Student: The target is a DUF3108 domain-containing protein from Tepidimonas: MEYEVLGEAKGLSYRADAVLDWRPDDERYRLELALRAFLVGSRVQVSSGVLTPMGLQPSRFEDRARRERWLAFDWPAPPEPGRAHADGGTAIEGLPAGTQDRLGVFVQLGGWVDAMAPGQRWRIPVASLGRLELWTVEVVGREPITVPAGSFDAVRLRRVPEGEQGLSVEAWYTPAIAGLPVRIVLQQPHGERVDQRLRHWRPAGTPP

The starting design is a 76-residue minibinder: MEFLMKPEDGYYVGIAPNGRVVEKDKKDRYILMFYKVSKEYYGAIIDRKKGDLYFFKVKSEEEAIEFFKEFVKERE

This is the structural model for those sequences.
Amino acid sequence: MEYEVLGEAKGLSYRADAVLDWRPDDERYRLELALRAFLVGSRVQVSSGVLTPMGLQPSRFEDRARRERWLAFDWPAPPEPGRAHADGGTAIEGLPAGTQDRLGVFVQLGGWVDAMAPGQRWRIPVASLGRLELWTVEVVGREPITVPAGSFDAVRLRRVPEGEQGLSVEAWYTPAIAGLPVRIVLQQPHGERVDQRLRHWRPAGTPP
Amino acid sequence: MEFLMKPEDGYYVGIAPNGRVVEKDKKDRYILMFYKVSKEYYGAIIDRKKGDLYFFKVKSEEEAIEFFKEFVKERE
Repeated sequence: MEYEVLGEAKGLSYRADAVLDWRPDDERYRLELALRAFLVGSRVQVSSGVLTPMGLQPSRFEDRARRERWLAFDWPAPPEPGRAHADGGTAIEGLPAGTQDRLGVFVQLGGWVDAMAPGQRWRIPVASLGRLELWTVEVVGREPITVPAGSFDAVRLRRVPEGEQGLSVEAWYTPAIAGLPVRIVLQQPHGERVDQRLRHWRPAGTPP
Repeated sequence: MEFLMKPEDGYYVGIAPNGRVVEKDKKDRYILMFYKVSKEYYGAIIDRKKGDLYFFKVKSEEEAIEFFKEFVKERE
């Protein structure tokens, strides 16, 4: 899936191109988001792991920009909780089943958004580089949305940040594009806003 | 009824991202999703009132629908 990206920080705007590549393969998955911005450089995020009947189980998350950052997961047999460690040695213990990395969370949510109802709040644990966050995701409702790829009737999800300092996240999903978002907006409280709008996609199961 | 995961098991989980809605009850409270992972078939029942998820393994979509109808009937 290809996106047009609009970034905005401190009164400066930039444009970028992003490609989201979802590759399920038997019991495993790889999810890659590659962003390229003129004069800013490139950034590649990768989530990989196991497809389970109850969603994605990440094994590794990578974030490659000027620096290479990563998070590795270990999932013992239930009911023992998971754990993760980052490239700097920071460890996170006590990961509940269903914990996602910051990229895989968008595919995880997309898997059942069609069964959600407006006004619901769903909690999903998200392991970032260095800590466990609990995302409270509100189902805003269904609304029309226009992106470069066209106009869609979409379900809008919104992450309600804990306190005033959290990352705000919005994502739009449509039945026409199964499991992957047509738009993602990320907003730092007093910082950068990144708006990723679908430009082009291939239908699921279409050979290259 | 045999579940792989129930709300009382205490974990928040999702479903595999290749699922589709195949049934719902008369009150639009319970939704059945059907999906495949590793050549195996599964059902998930979403309780839209409580925000709960139930997971179970099945051999076909028809079996998932039968399981769902029994699930709904037991809660009427």

Where do they meet?

Tutor: The site spans the target's L51–L56 loop, a helix carrying W112 and A115, and the Q120–P125 strand. The binder covers it with a long loop near its N-terminus and side chains from its sheet. All structures here are predicted, and the binding changes are computed from them rather than measured.

Student: Call the best design so far the template. What do the binder swaps Y11W, Y12M and P17W do in the first round?

Tutor: They are expected to hurt. In the template, these loop residues meet target A97, R123, and W22 with V107, respectively. The variant cannot be placed reliably, so contacts cannot identify the culprit.

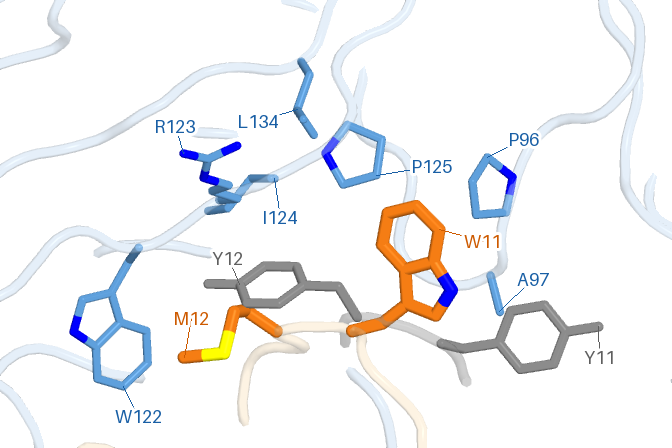
Y12M and Y11W near target A97 and R123, with old side chains gray, new ones orange and target residues blue. These views use one predicted model apiece and draw its polar contacts as dashes; the text counts only contacts that most of the models share.

Student: What about G14Q with G51W?

Tutor: Predicted affinity decreases. Binder G14 makes a backbone hydrogen bond with target M54, while G51, in strand 4, grazes target W122. Large side chains may crowd these spots, but the variant's binding geometry is uncertain.

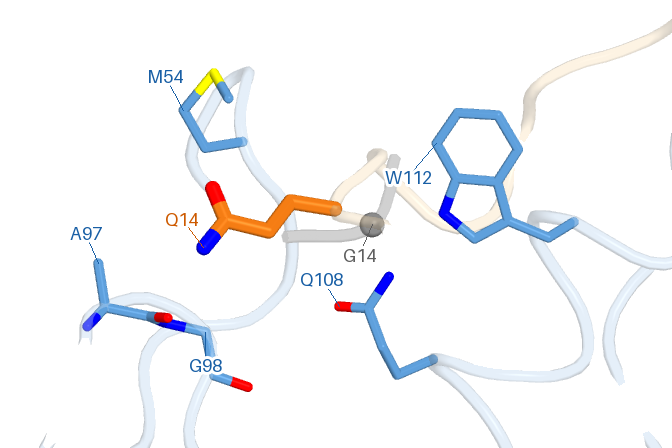
G14Q near target M54, Q108 and W112.

Student: And Y12A with G51Q?

Tutor: Predicted affinity increases greatly, making this the template. Binder Y12 rested against target R123; A12 instead hydrogen-bonds to it, backbone to backbone. Binder Q51 lies along target Q120, R121 and W122 and bonds to the R121 backbone. Both swaps plausibly fasten the binder to this strand, though neither can be credited alone.

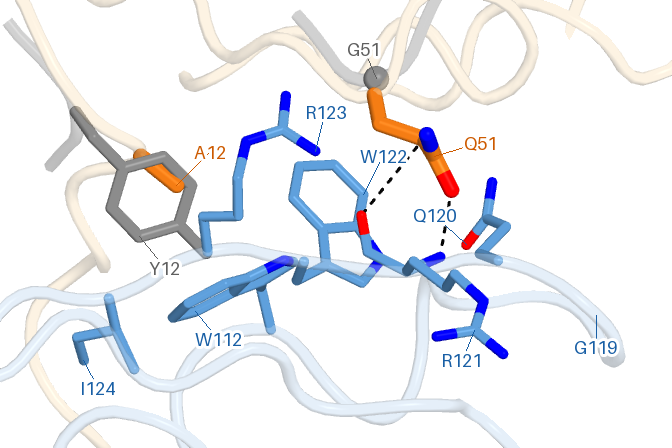
Y12A and G51Q beside target Q120, R121, W122 and R123.

Student: How do L4G, Y11Q and L53M fare?

Tutor: They are predicted to be deleterious. Binder position 4 lets go of target P53, and Q11 only skims a surface where Y11 engaged target P96, P125 and L134. In strand 4, M53 keeps the leucine's contact with target W122 but not W112. Reduced nonpolar contact is a likely cause.

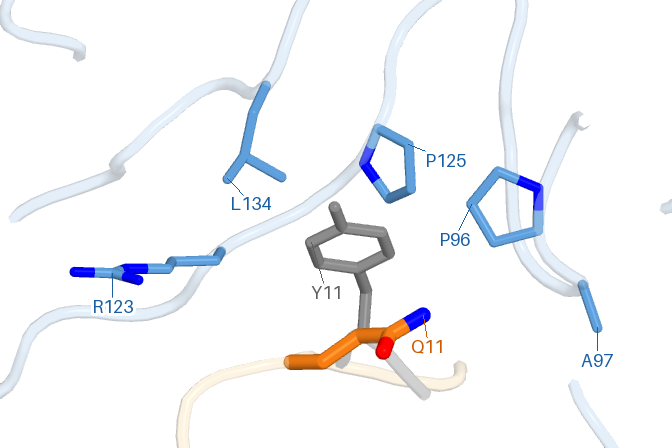
Y11Q near target P96, P125 and L134.

Student: What happens with S38N, D52T and F55L?

Tutor: This round is expected to hurt. The binder's loop residue N38 gains a backbone hydrogen bond with target D26. In strand 4, T52 loses a faint contact with target W122, and L55 meets target P53 where F55 met M54. Binder P17 and M33 also lose target W22 and W112, respectively, which may outweigh the new bond.

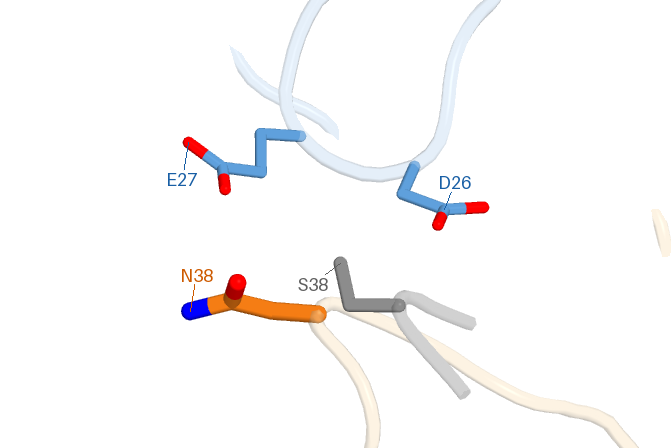
S38N beside target D26 and E27.

Student: And L4F, Y42V and Q51E?

Tutor: Predicted affinity decreases sharply. In the template, L4 and Y42 both touch target P53, and Q51 bonds to the target's R121 backbone. Glutamate lacks glutamine's side-chain hydrogen-bond donor, which could matter, but no dependable complex emerges to confirm it.

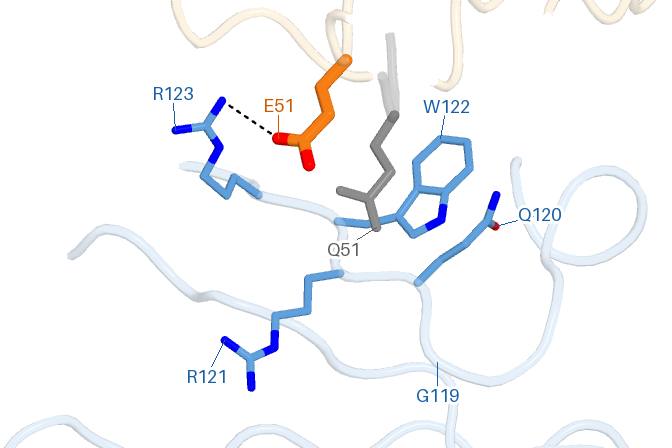
Q51E near target Q120, R121 and W122.

Student: What do the loop swaps Y11D, V13Y and I15V give?

Tutor: They are expected to help, and all enter the template. Binder V13 touched target M54 and G98; Y13 spreads across G98, R123, I124 and P125, and its backbone bonds to target Q108. Meanwhile, D11 gives up the old tyrosine's packing, and V15 keeps target W112 but loses G111. The new ring may more than repay those losses.

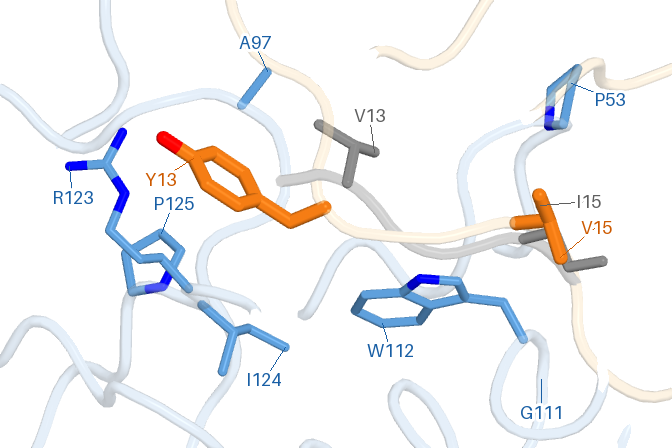
V13Y and I15V near target W112, R123, I124 and P125.

Student: How about D11L with V37H?

Tutor: The pair is predicted to be strongly deleterious. Binder D11 only brushes target A97, whereas V37, in strand 2, sits against target L51 and T52. A larger, more polar histidine might fit poorly there, but the variant has no trustworthy placement to inspect.

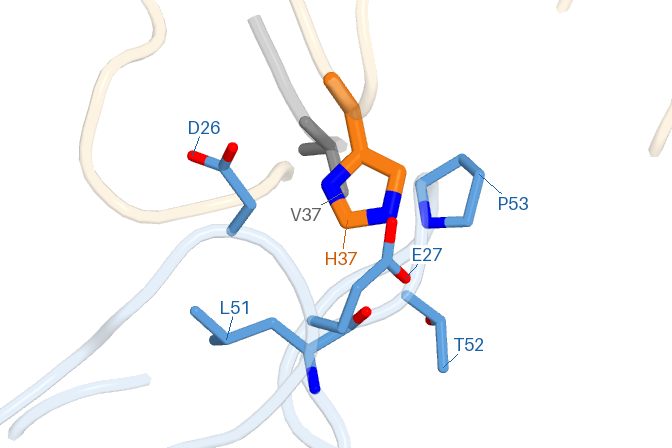
V37H near target L51, T52 and P53.

Student: What does Y13I do alone?

Tutor: Predicted affinity decreases steeply. Isoleucine touches target W112, W122 and R123, but gives up G98, I124, P125 and the bond to Q108. Binder M33 and I46 lose contacts too. A shorter, branched side chain apparently cannot span the surface that the flat ring covers.

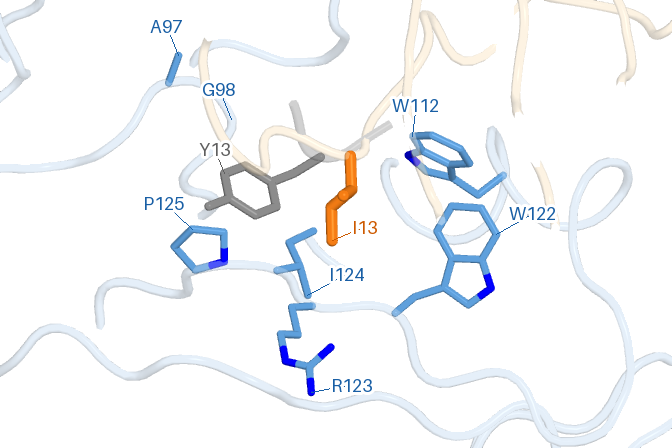
Y13I among target G98, W112, R123 and P125.

Student: And A16K with R48Q?

Tutor: They are expected to hurt badly. The binder's loop residue R48 hydrogen-bonds to the backbone of target A115 and M116, at the helix end, where exposed carbonyls generally suit arginine. Q48 bonds only to target Q120. Binder K16 reaches target L51, where alanine lightly touched the neighboring residues. Losing the arginine's bonds probably matters, though lysine may share the blame.

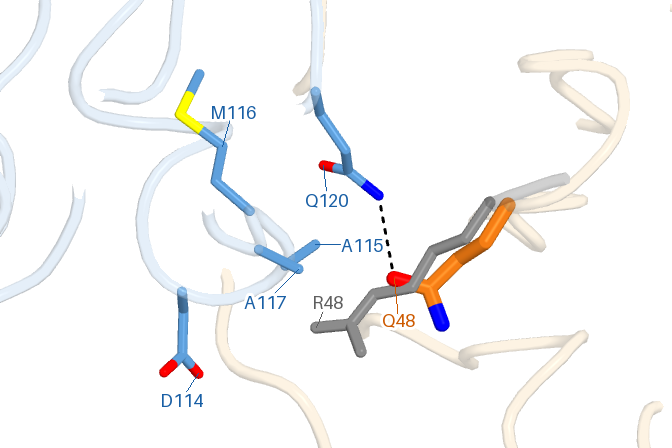
R48Q near target A115, M116 and Q120.

Student: What comes of L53V?

Tutor: It is predicted to be deleterious. Binder L53 hardly reaches target W122, while V53 meets W112. However, binder M33 loses target W112 and A115, and I46 loses W122, suggesting that leucine supports its neighbors' packing.

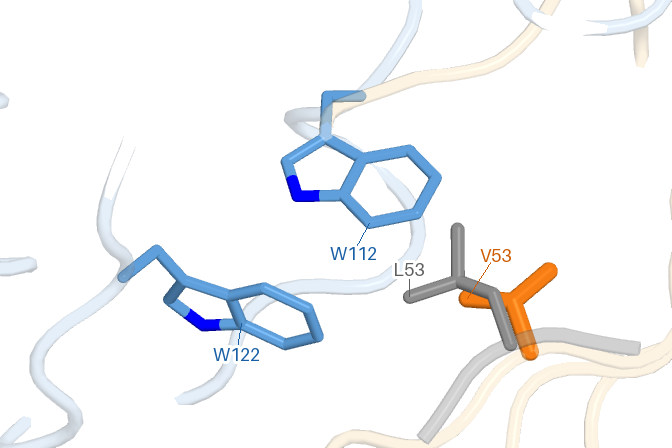
L53V beside target W112 and W122.

Student: How do L4E, G14A and Q51G turn out?

Tutor: There is a large decrease in predicted affinity. These swaps put a charge where leucine met target P53, add a methyl near target M54, Q108 and W112, and remove the side chain bonding to target R121. Any could contribute, since the model cannot settle on a bound arrangement.

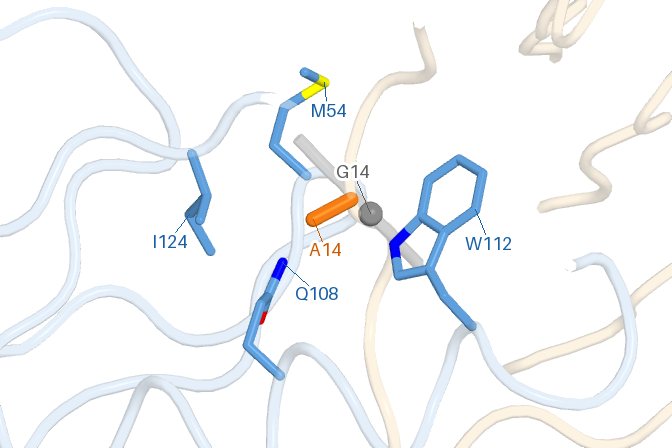
G14A near target M54, Q108 and W112.

Student: And Y13F?

Tutor: That is predicted to be neutral, so the template keeps Y13. Phenylalanine preserves the contacts with target G98, R123, I124 and P125, plus the backbone bond to Q108. The ring therefore seems to matter much more than the hydroxyl.

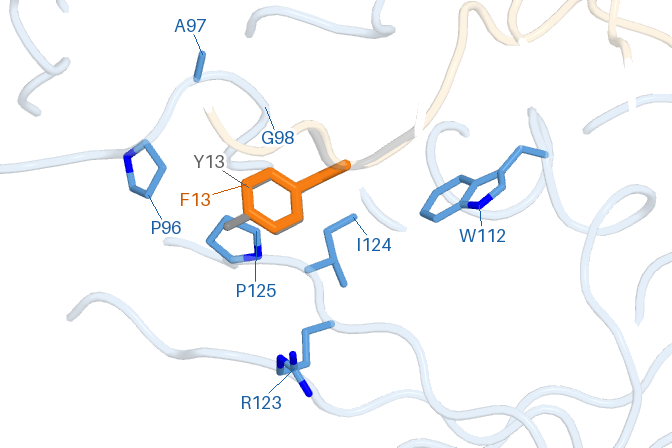
Y13F among target G98, R123, I124 and P125.

Student: What about D11Y with Y13V?

Tutor: Restoring these starting residues is expected to hurt. Binder Y11 regains target P96 and P125, but V13 leaves the target strand and touches just M54. A ring appears more useful at position 13 than at 11.

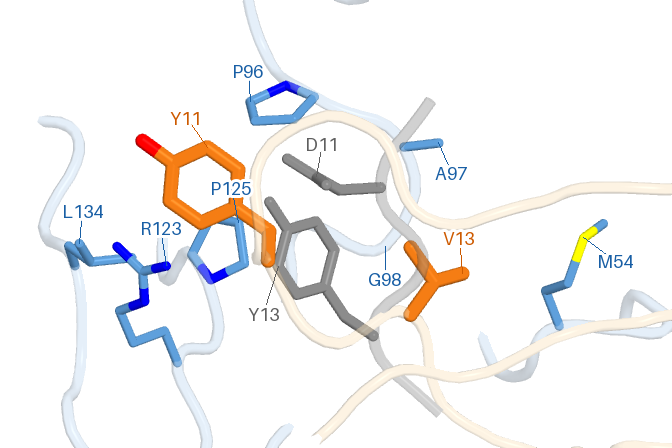
Y13V and D11Y near target M54, P96 and P125.

Student: What does I31V do in strand 2?

Tutor: Predicted affinity increases, and V31 joins the template. Both side chains touch target A115. Target W112 gains contact with binder Y13 while losing V15 and M33. The smaller residue may let the binder settle differently, but the contacts do not clearly explain the gain.

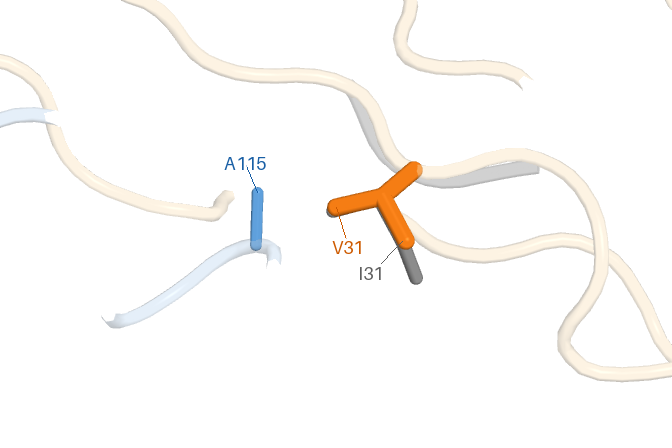
I31V beside target A115.

Student: How does F55Y fare?

Tutor: Predicted affinity is essentially unchanged, and F55 stays. Either ring lies against target P53 and M54. Binder V21 picks up target A115, but neither that nor the hydroxyl brings an evident benefit.

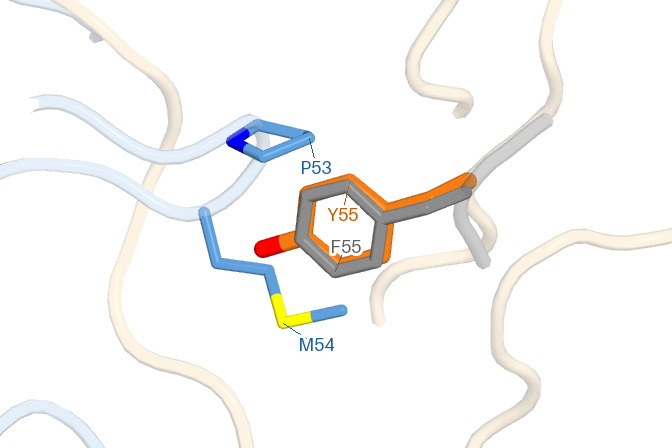
F55Y beside target P53 and M54.

Student: And P17M with S38R?

Tutor: This round is expected to hurt considerably. Binder P17 nestles among target W22, L51, L56 and V107; methionine trades both leucines for G179 and L180. R38 engages target D26 and E27 more fully than serine and bonds to the L51 backbone. Yet binder Y13 loses its bond to target Q108, and V31 and I46 lose A115. Compact, rigid proline may help keep the binder seated, although its effect is not isolated.

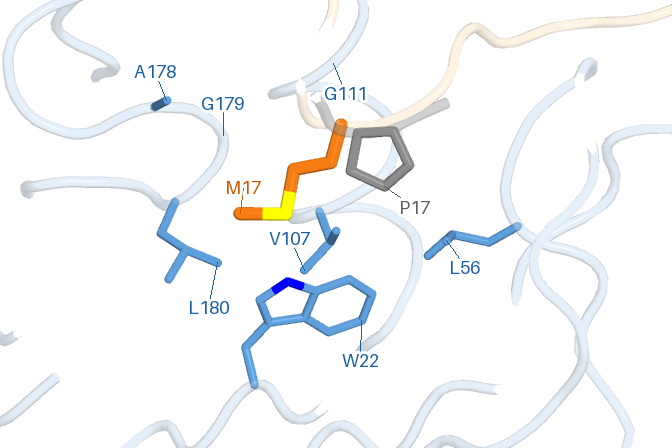
P17M among target W22, L56, V107 and L180.

Student: Which design is best overall?

Tutor: The template carrying Y11D, Y12A, V13Y, I15V, I31V and G51Q, with predicted affinity far above the start: MEFLMKPEDGDAYGVAPNGRVVEKDKKDRYVLMFYKVSKEYYGAIIDRKKQDLYFFKVKSEEEAIEFFKEFVKERE

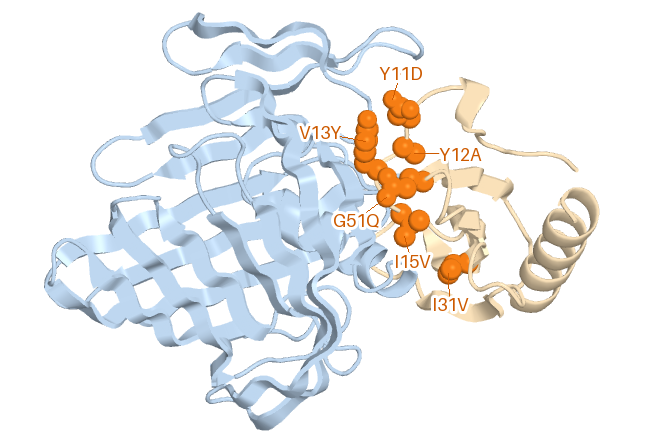
The final complex, with the target pale blue, the binder pale orange and side chains that differ from the start as orange spheres.

Student: So what does this target want from a binder?

Tutor: Most clearly, the predictions favor an aromatic ring at binder position 13, tyrosine or phenylalanine, over target G98 and R123–P125. They also favor A12 and Q51 together, hydrogen-bonding to the target strand's backbone. Single swaps support valine over isoleucine at 31, leucine over valine at 53, and either phenylalanine or tyrosine at 55.

With less direct evidence, they favor keeping the binder's compact P17 in its hydrophobic pocket, R48 donating hydrogen bonds at the target helix's end, and glycine at 14. Binder L4, M5, Y35, V37 and Y42 provide largely nonpolar cover for the target's L51–M54 stretch, while M33 and I46 meet target A115.

The predictions argue against branched aliphatic residues at 13, and against gaining hydrogen bonds at the rim while giving up central packing.